# Reading the interface of a minibinder for ribonuclease P protein

The target is the protein component of ribonuclease P from Cytophagales: MKFGFPVTERLKSKKIIQSLFPKGKDAFVYPIKVKYILHPTPSNTPPQVLFTVPKRTFKRAVDRNAIKRLLKEAYRLNKHLLHDEAGSYKIAYIAFVYIAKEKLPFDTIERKTISVFERLKG

The starting design is a 70-residue minibinder: PTNQEVLESLSDDQAEDLVDSVYEGVEDDVEEYMAEHGMDFDDAYADPDALQFEYEAFIKHFELGLSELQ

Co-folded model of the target and the binder:
């Protein structure tokens, strides 16, 4: 199913998480910043993804988790945009960083996720 | 234990919490940098010096967060 988000697509490697910023590329469409690392050669392996929401801006875990759910849903519905024309993935690892100071509605988060993916197409 | 050993010992939930805390510090530092240099986010994420500053802020906060868990 093209819209699934299985656990195997969740970025959990501590080494990759630690290296994402020295080696990662950037893209930004408010309120979403992404850091990403490309496969050396396009691959059938889907990206491994993590989502982060700053604790200072959203001190309650329930609020951070609600935002993460919106980010995950926007990703799940639109990750097909990360295929190239051959159905391969260029992105190996990607982190989504939410930088707004308020919880935005899903429609906004989804539109901006699509916009940031359009910038990733190169 | 070393910071790397601490990192590798964390559960997935603990690692996620660490990343959230690290980005709290990084975002604060980057916003201060942006204000100091008259930048918005579009400016900062196009500017190599601002990106290098963010990278250094990440390293600082990541290592601090790990050392606090020891």
């Amino acid at each position: 199913m093209k819209f699934g988000f299985p656990v195997t697509e969740r970025l959990k490697s501590k080494k990759i998480i630690q290296s994402l910023f020295p080696k990662g590329k950037d893209a930004f469409v408010y309120p979403i910043k992404v850091k990403y690392i490309l496969h050396p050669t396009p691959s059938n392996t889907p990206p491994q993804v993590l989502f982060t929401v700053p604790k200072r801006t959203f001190k309650r875990a329930v609020d951070r988790n609600a935002i993460k759910r919106l980010l995950k849903e926007a990703y799940r519905l639109n990750k097909h945009l990360l295929h190239d024309e051959a159905g391969s993935y260029k992105i190996a690892y990607i982190a989504f960083v939410y930088i707004a100071k308020e919880k935005l509605p899903f429609d906004t988060i989804e539109r901006k996720t699509i916009s940031v993916f359009e910038r990733l197409k190169g | 234990p070393t910071n790397q050993e601490v990192l590798e010992s964390l559960s997935d939930d603990q690692a996620e919490d660490l990343v959230d805390s690290v980005y709290e510090g990084v975002e604060d530092d980057v916003e201060e940098y942006m204000a100091e240099h008259g930048m918005d986010f579009d400016d900062a994420y196009a500017d190599p010096d601002a990106l290098q500053f963010e990278y250094e802020a990440f390293i600082k906060h990541f290592e601090l967060g790990l050392s606090e868990l020891q």

The site on the target combines nonpolar side chains, including F21, P22, L50, P54, V97 and I99, with many basic ones, including R10, K55, R56, R64 and K68. All structures here are predictions, and each verdict on binding is computed from them rather than measured. Every variant is compared with the working design, the best one so far.

## E16Q and F58L

Q: What happens when the binder takes E16Q in helix 2 and F58L in helix 4?

A: Predicted binding is about the same. The mutations remove a charge and an aromatic ring, but neither this design nor the start can be placed reliably on the target, so contacts offer no explanation. The start remains the working design.

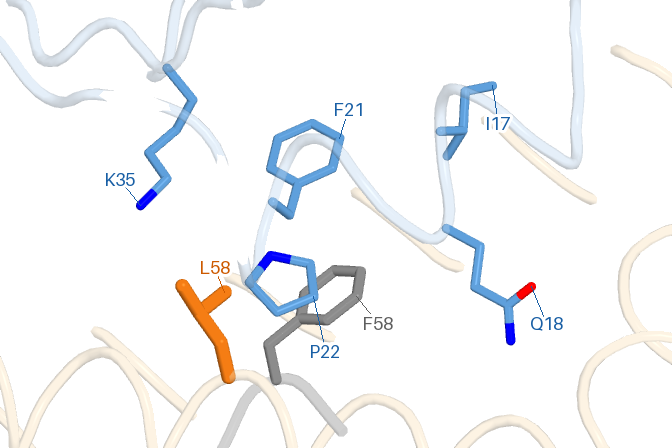
Binder mutation F58L, with the old side chain gray, the new one orange, and target I17, Q18, F21, P22 and K35 blue. Here and below, any dashes link polar atoms that lie close in one sampled model; the discussion ignores those that don't recur across predictions.

## E24K

Q: How does E24K, a charge reversal in binder helix 2, fare?

A: It gives a poorer predicted binder and is dropped. There is no dependable pose before or after, though added positive charge may be unwelcome near such a basic surface.

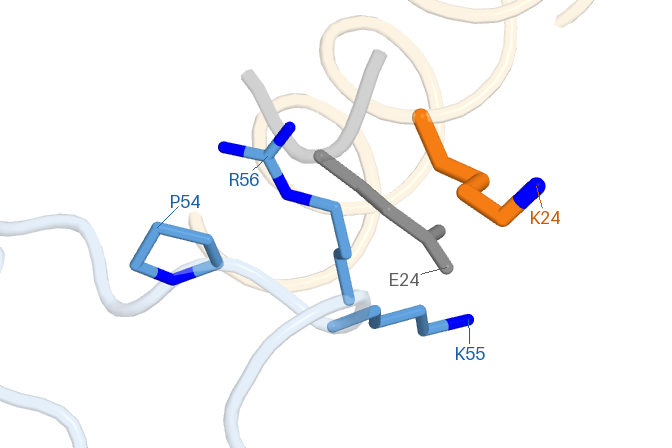
Binder mutation E24K with target P54, K55 and R56.

## Y23M

Q: What does Y23M do in binder helix 2?

A: This design is a better predicted binder. Where the tyrosine version had no reliable placement, M23 now rests against target F21, P54 and V97. A flexible, nonpolar side chain plausibly fits this patch more easily than a broad, rigid ring. Y23M enters the working design.

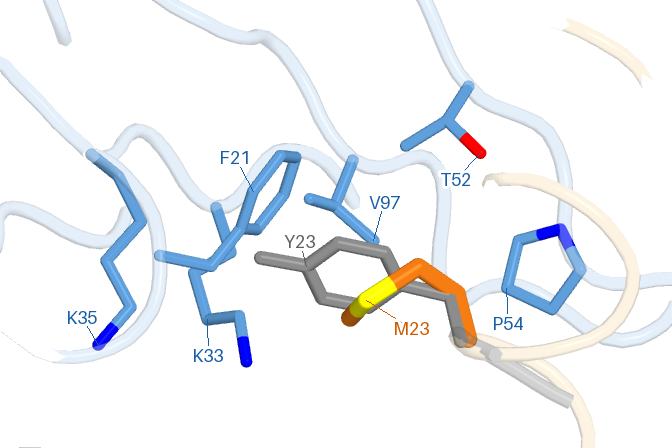
Binder mutation Y23M with target residues including F21, P54 and V97.

## D28T

Q: Further along helix 2, what is the effect of D28T?

A: The design is neither a better nor a poorer predicted binder. Binder D28 only grazes target R56, whereas T28 hydrogen-bonds to it. The new bond may simply offset the loss of a favorable charge, and the mutation is set aside.

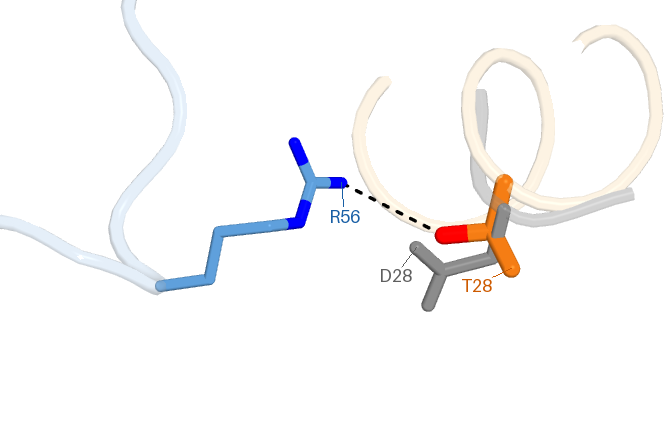
Binder mutation D28T with target R56.

## D20Q

Q: What follows from D20Q, which puts a longer, neutral side chain in helix 2?

A: The result is a poorer predicted binder. Binder D20 forms salt bridges with target R64 and K68, hydrogen-bonds to T52 and the backbone of V53, and touches K55. With glutamine, the pose becomes uncertain. This polar pocket appears to suit aspartate's charge and short reach, so D20 stays.

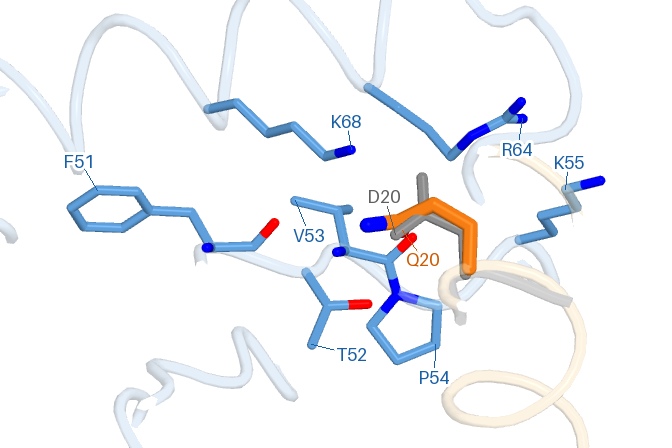
Binder mutation D20Q, laid onto the earlier design's pose, with target residues including T52, V53, R64 and K68.

## Y55S

Q: How does the design respond to Y55S in helix 4?

A: It becomes a far better predicted binder. Binder Y55 lay against target P22, and serine keeps that contact while adding a hydrogen bond to the P22 backbone. Elsewhere, binder D17 gains a salt bridge with target R64, and binder L51 and E54 meet target D26 and K33, respectively. The smaller side chain may let the helix settle closer. Y55S is carried forward.

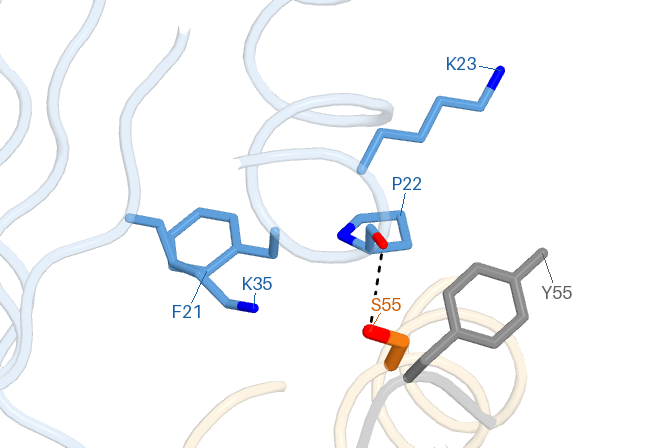
Binder mutation Y55S with target F21, P22, K23 and K35.

## D20A and F58Q

Q: What comes of pairing D20A in helix 2 with F58Q in helix 4?

A: The pair makes a far poorer predicted binder, and neither mutation is kept. Binder D20 had its polar network around target R64 and K68, and binder F58 covered target F21 and P22. Now no trustworthy pose remains. D20Q suggests that losing the aspartate matters, but the two effects cannot be separated here.

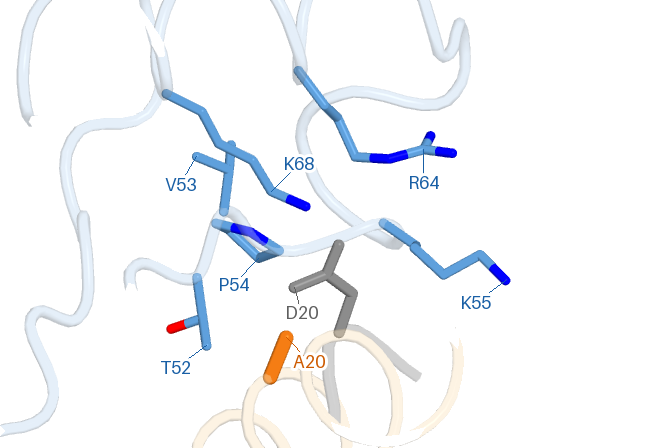
Binder mutation D20A with target residues including T52, V53, R64 and K68.

## E24D

Q: What if E24D shortens an acidic side chain in helix 2?

A: A poorer predicted binder results. Both residues touch target K55 and R56, but aspartate trades a salt bridge with target K59 for a hydrogen bond to the R56 backbone. Other contacts go too, including the bridge from binder D17 to target R64. Reach seems to matter as well as charge, and E24 stays.

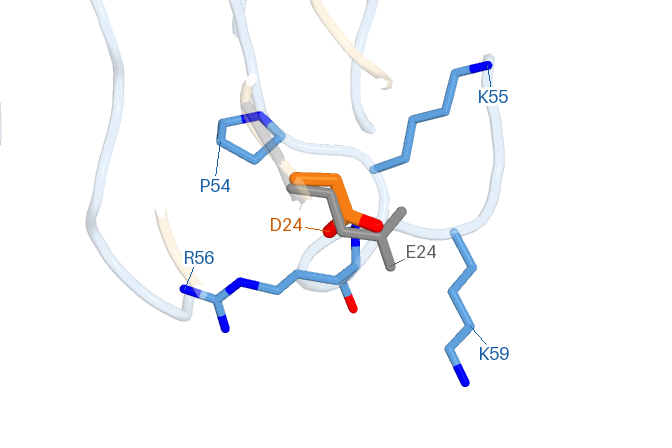
Binder mutation E24D with target P54, K55, R56 and K59.

## F58W

Q: How does F58W, a larger aromatic ring in helix 4, compare?

A: This is a far poorer predicted binder. Tryptophan still meets target F21 and P22, and some contacts appear elsewhere. However, binder D20 loses its backbone hydrogen bond with target K55, and binder D17 its bridge to target R64. The extra bulk may shift helix 2 from a distance. F58 is retained.

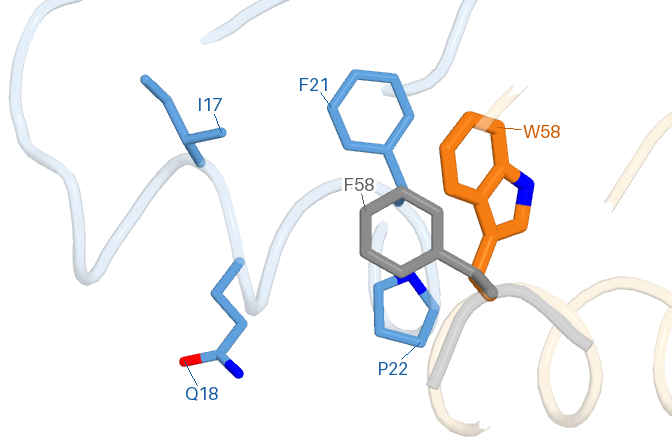
Binder mutation F58W with target I17, Q18, F21 and P22.

## S55L

Q: What does S55L do in helix 4?

A: It yields a far poorer predicted binder. Leucine touches target P22 but cannot make serine's side-chain hydrogen bond to its backbone, and binder V19 parts from target F21. Taken with the tyrosine version, this suggests that the position suits a small hydrogen-bond donor. The working design keeps S55.

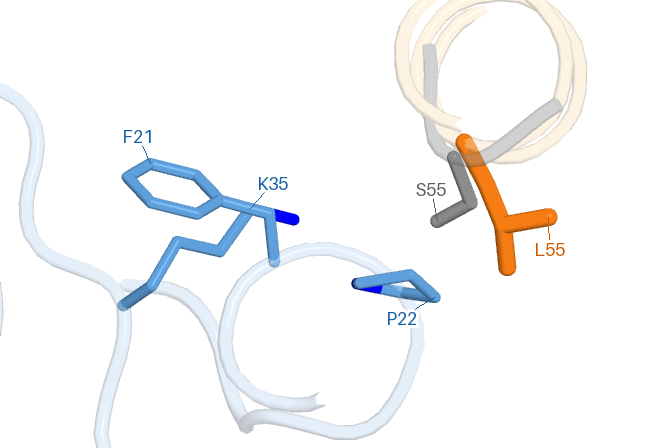
Binder mutation S55L with target F21, P22 and K35.

## L7P

Q: In binder helix 1, what is the effect of L7P?

A: The design is a far poorer predicted binder and is discarded. Leucine leans on target K14 and Q18, while proline makes no lasting contact. Nearby, binder E8 and L10 form new backbone hydrogen bonds with target K14 and K12. Proline lacks the amide hydrogen that helices rely on, so it may reshape this segment.

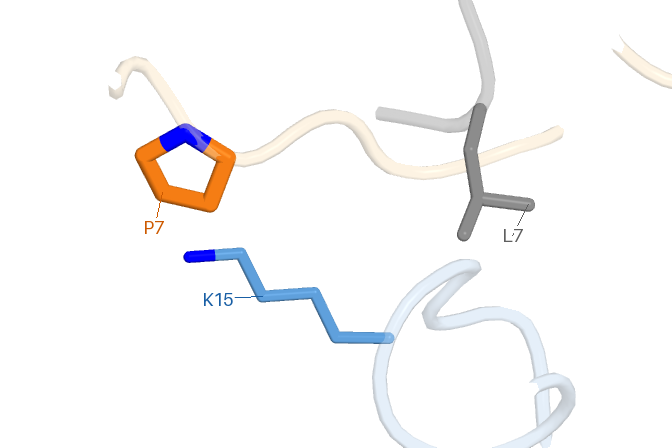
Binder mutation L7P with target K15, the old binder laid onto the new pose.

## F62Y

Q: What happens when F62Y adds a hydroxyl in helix 4?

A: The tyrosine version is a poorer predicted binder. Either ring touches target Q18, but binder L7 now loses its own contact with Q18 and gains a backbone hydrogen bond to target K14. These small shifts do not clearly explain the result. F62 stays.

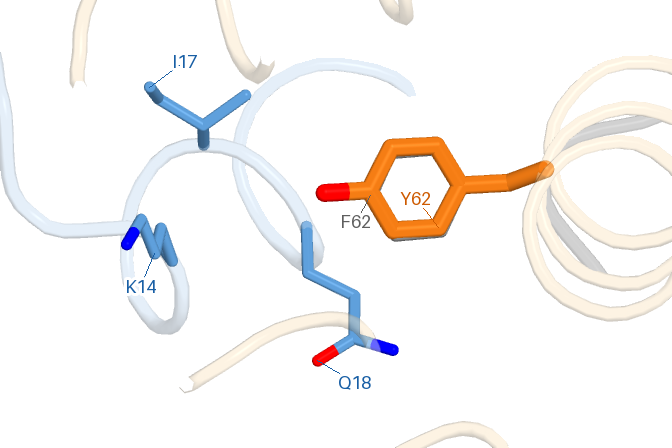
Binder mutation F62Y with target K14, I17 and Q18.

## A50F

Q: How does A50F, also in helix 4, fare?

A: Predicted binding is essentially unchanged. Neither side chain holds a contact with the target, so the added ring probably has nothing there to bury against. Binder D13 and E16 gain salt bridges with target R10, while E16 loses its bridge to target K68. The mutation is not adopted.

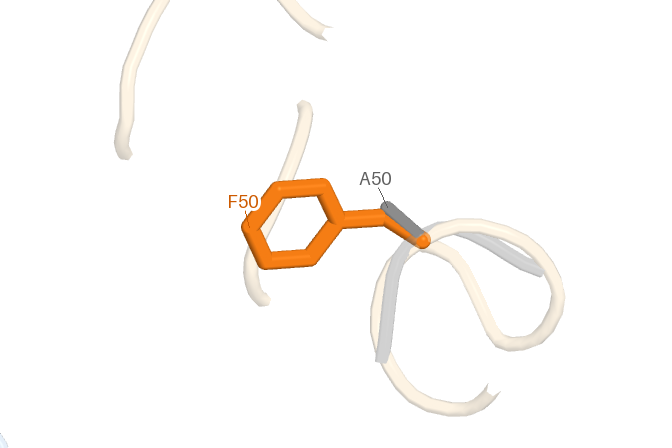
Binder mutation A50F, with no target residue close enough to draw.

## E27M and D28T

Q: What do E27M and D28T do together in helix 2?

A: They make a better predicted binder, and both join the working design. Binder E27 touched only target P54, whereas M27 also reaches R56 and I99. Binder D28 had a salt bridge with target R56, which T28 merely brushes. Elsewhere, binder D13 and E16 pair with target R10, while the bridges from binder E16 and E24 to target K68 and K59 are lost.

Wider nonpolar contact by methionine is a plausible cause, since D28T alone made little difference earlier. That was in a different background, however, and E27M is not tested alone.

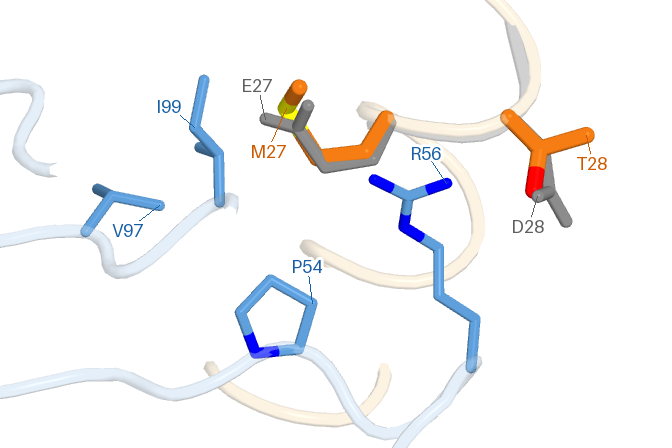
Binder mutations E27M and D28T with target P54, R56, V97 and I99.

## M23R

Q: What follows when M23R puts a positive charge in helix 2?

A: The outcome is a far poorer predicted binder. Methionine sits against target F21, P54 and V97. Arginine keeps V97 but exchanges the others for target T52 and I99. Holding a charge against this largely nonpolar patch is probably costly, especially on a basic protein. M23 stays.

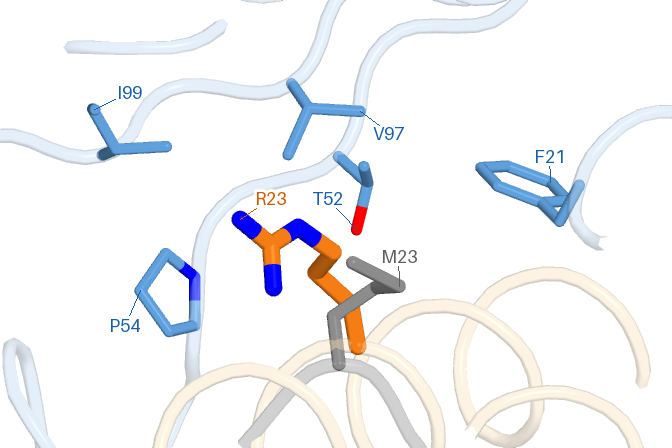
Binder mutation M23R with target F21, T52, P54, V97 and I99.

## F58W alongside M27 and T28

Q: How does F58W in helix 4 fare now that the binder carries M27 and T28?

A: Again it gives a far poorer predicted binder and is dropped. The ring keeps its contacts with target F21 and P22, but binder D20 once more loses its backbone bond with target K55, and binder S21 no longer nestles against that lysine. The repeat supports the idea that extra bulk here disturbs helix 2.

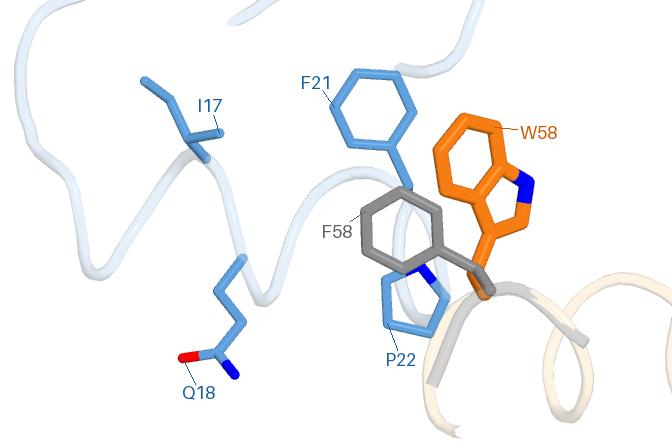
Binder mutation F58W beside target I17, Q18, F21 and P22.

## D13M

Q: Near the start of helix 2, what does D13M change?

A: The design is a comparable predicted binder. Binder D13 forms a salt bridge with target R10, while methionine finds no regular partner. Binder E16 also lets go of target R10 and L50, which suggests that these contacts add little. The working design keeps D13.

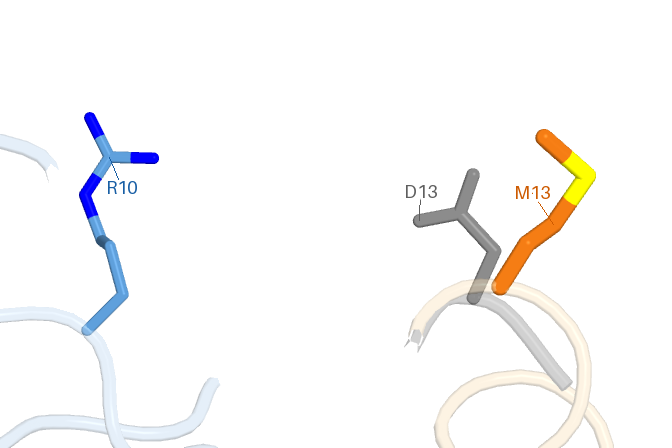
Binder mutation D13M with target R10.

## The design with Y23M, E27M, D28T and Y55S

The best design overall is a far better predicted binder than the start, and its interface is modelled with confidence: PTNQEVLESLSDDQAEDLVDSVMEGVMTDVEEYMAEHGMDFDDAYADPDALQFESEAFIKHFELGLSELQ

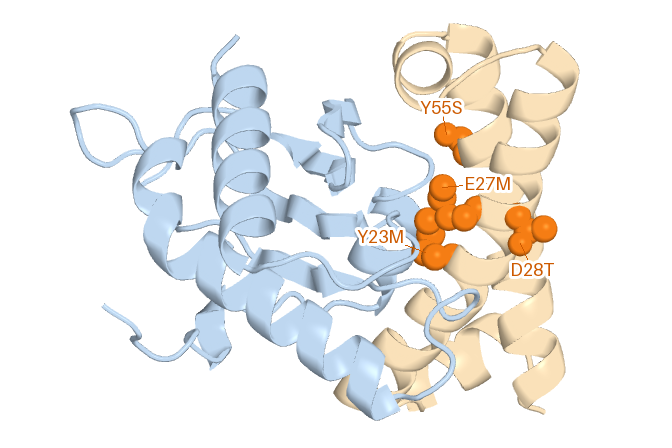
The whole final complex, with the target pale blue, the binder pale orange and the side chains that differ from the start as orange spheres.

## What this target wants from a binder

The predictions favor a helix 2 that offers both nonpolar and acidic side chains. Binder V19, M23 and M27 cover the surface formed by target F21, L50, P54, V97 and I99. Methionine is preferred to tyrosine or arginine at position 23, while the evidence for M27 comes only together with T28.

Among the binder's acids, the models favor a short aspartate at 20, facing target T52, R64 and K68, and a longer glutamate at 24, beside target K55 and R56. Salt bridges are not all equally valuable: those to target R10 come and go with little change in predicted binding.

On binder helix 4, the favored residues are a small serine at 55, bonded to the backbone of target P22, and phenylalanines at 58 and 62, against target F21, P22 and Q18. On helix 1, leucine is preferred to proline at 7.

The predictions argue against neutralizing binder D20, shortening E24 or reversing its charge, and placing proline at 7, arginine at 23, bulk at 55, tryptophan at 58 or tyrosine at 62. Added nonpolar bulk that does not reach the target, as at binder position 50, brings no predicted gain.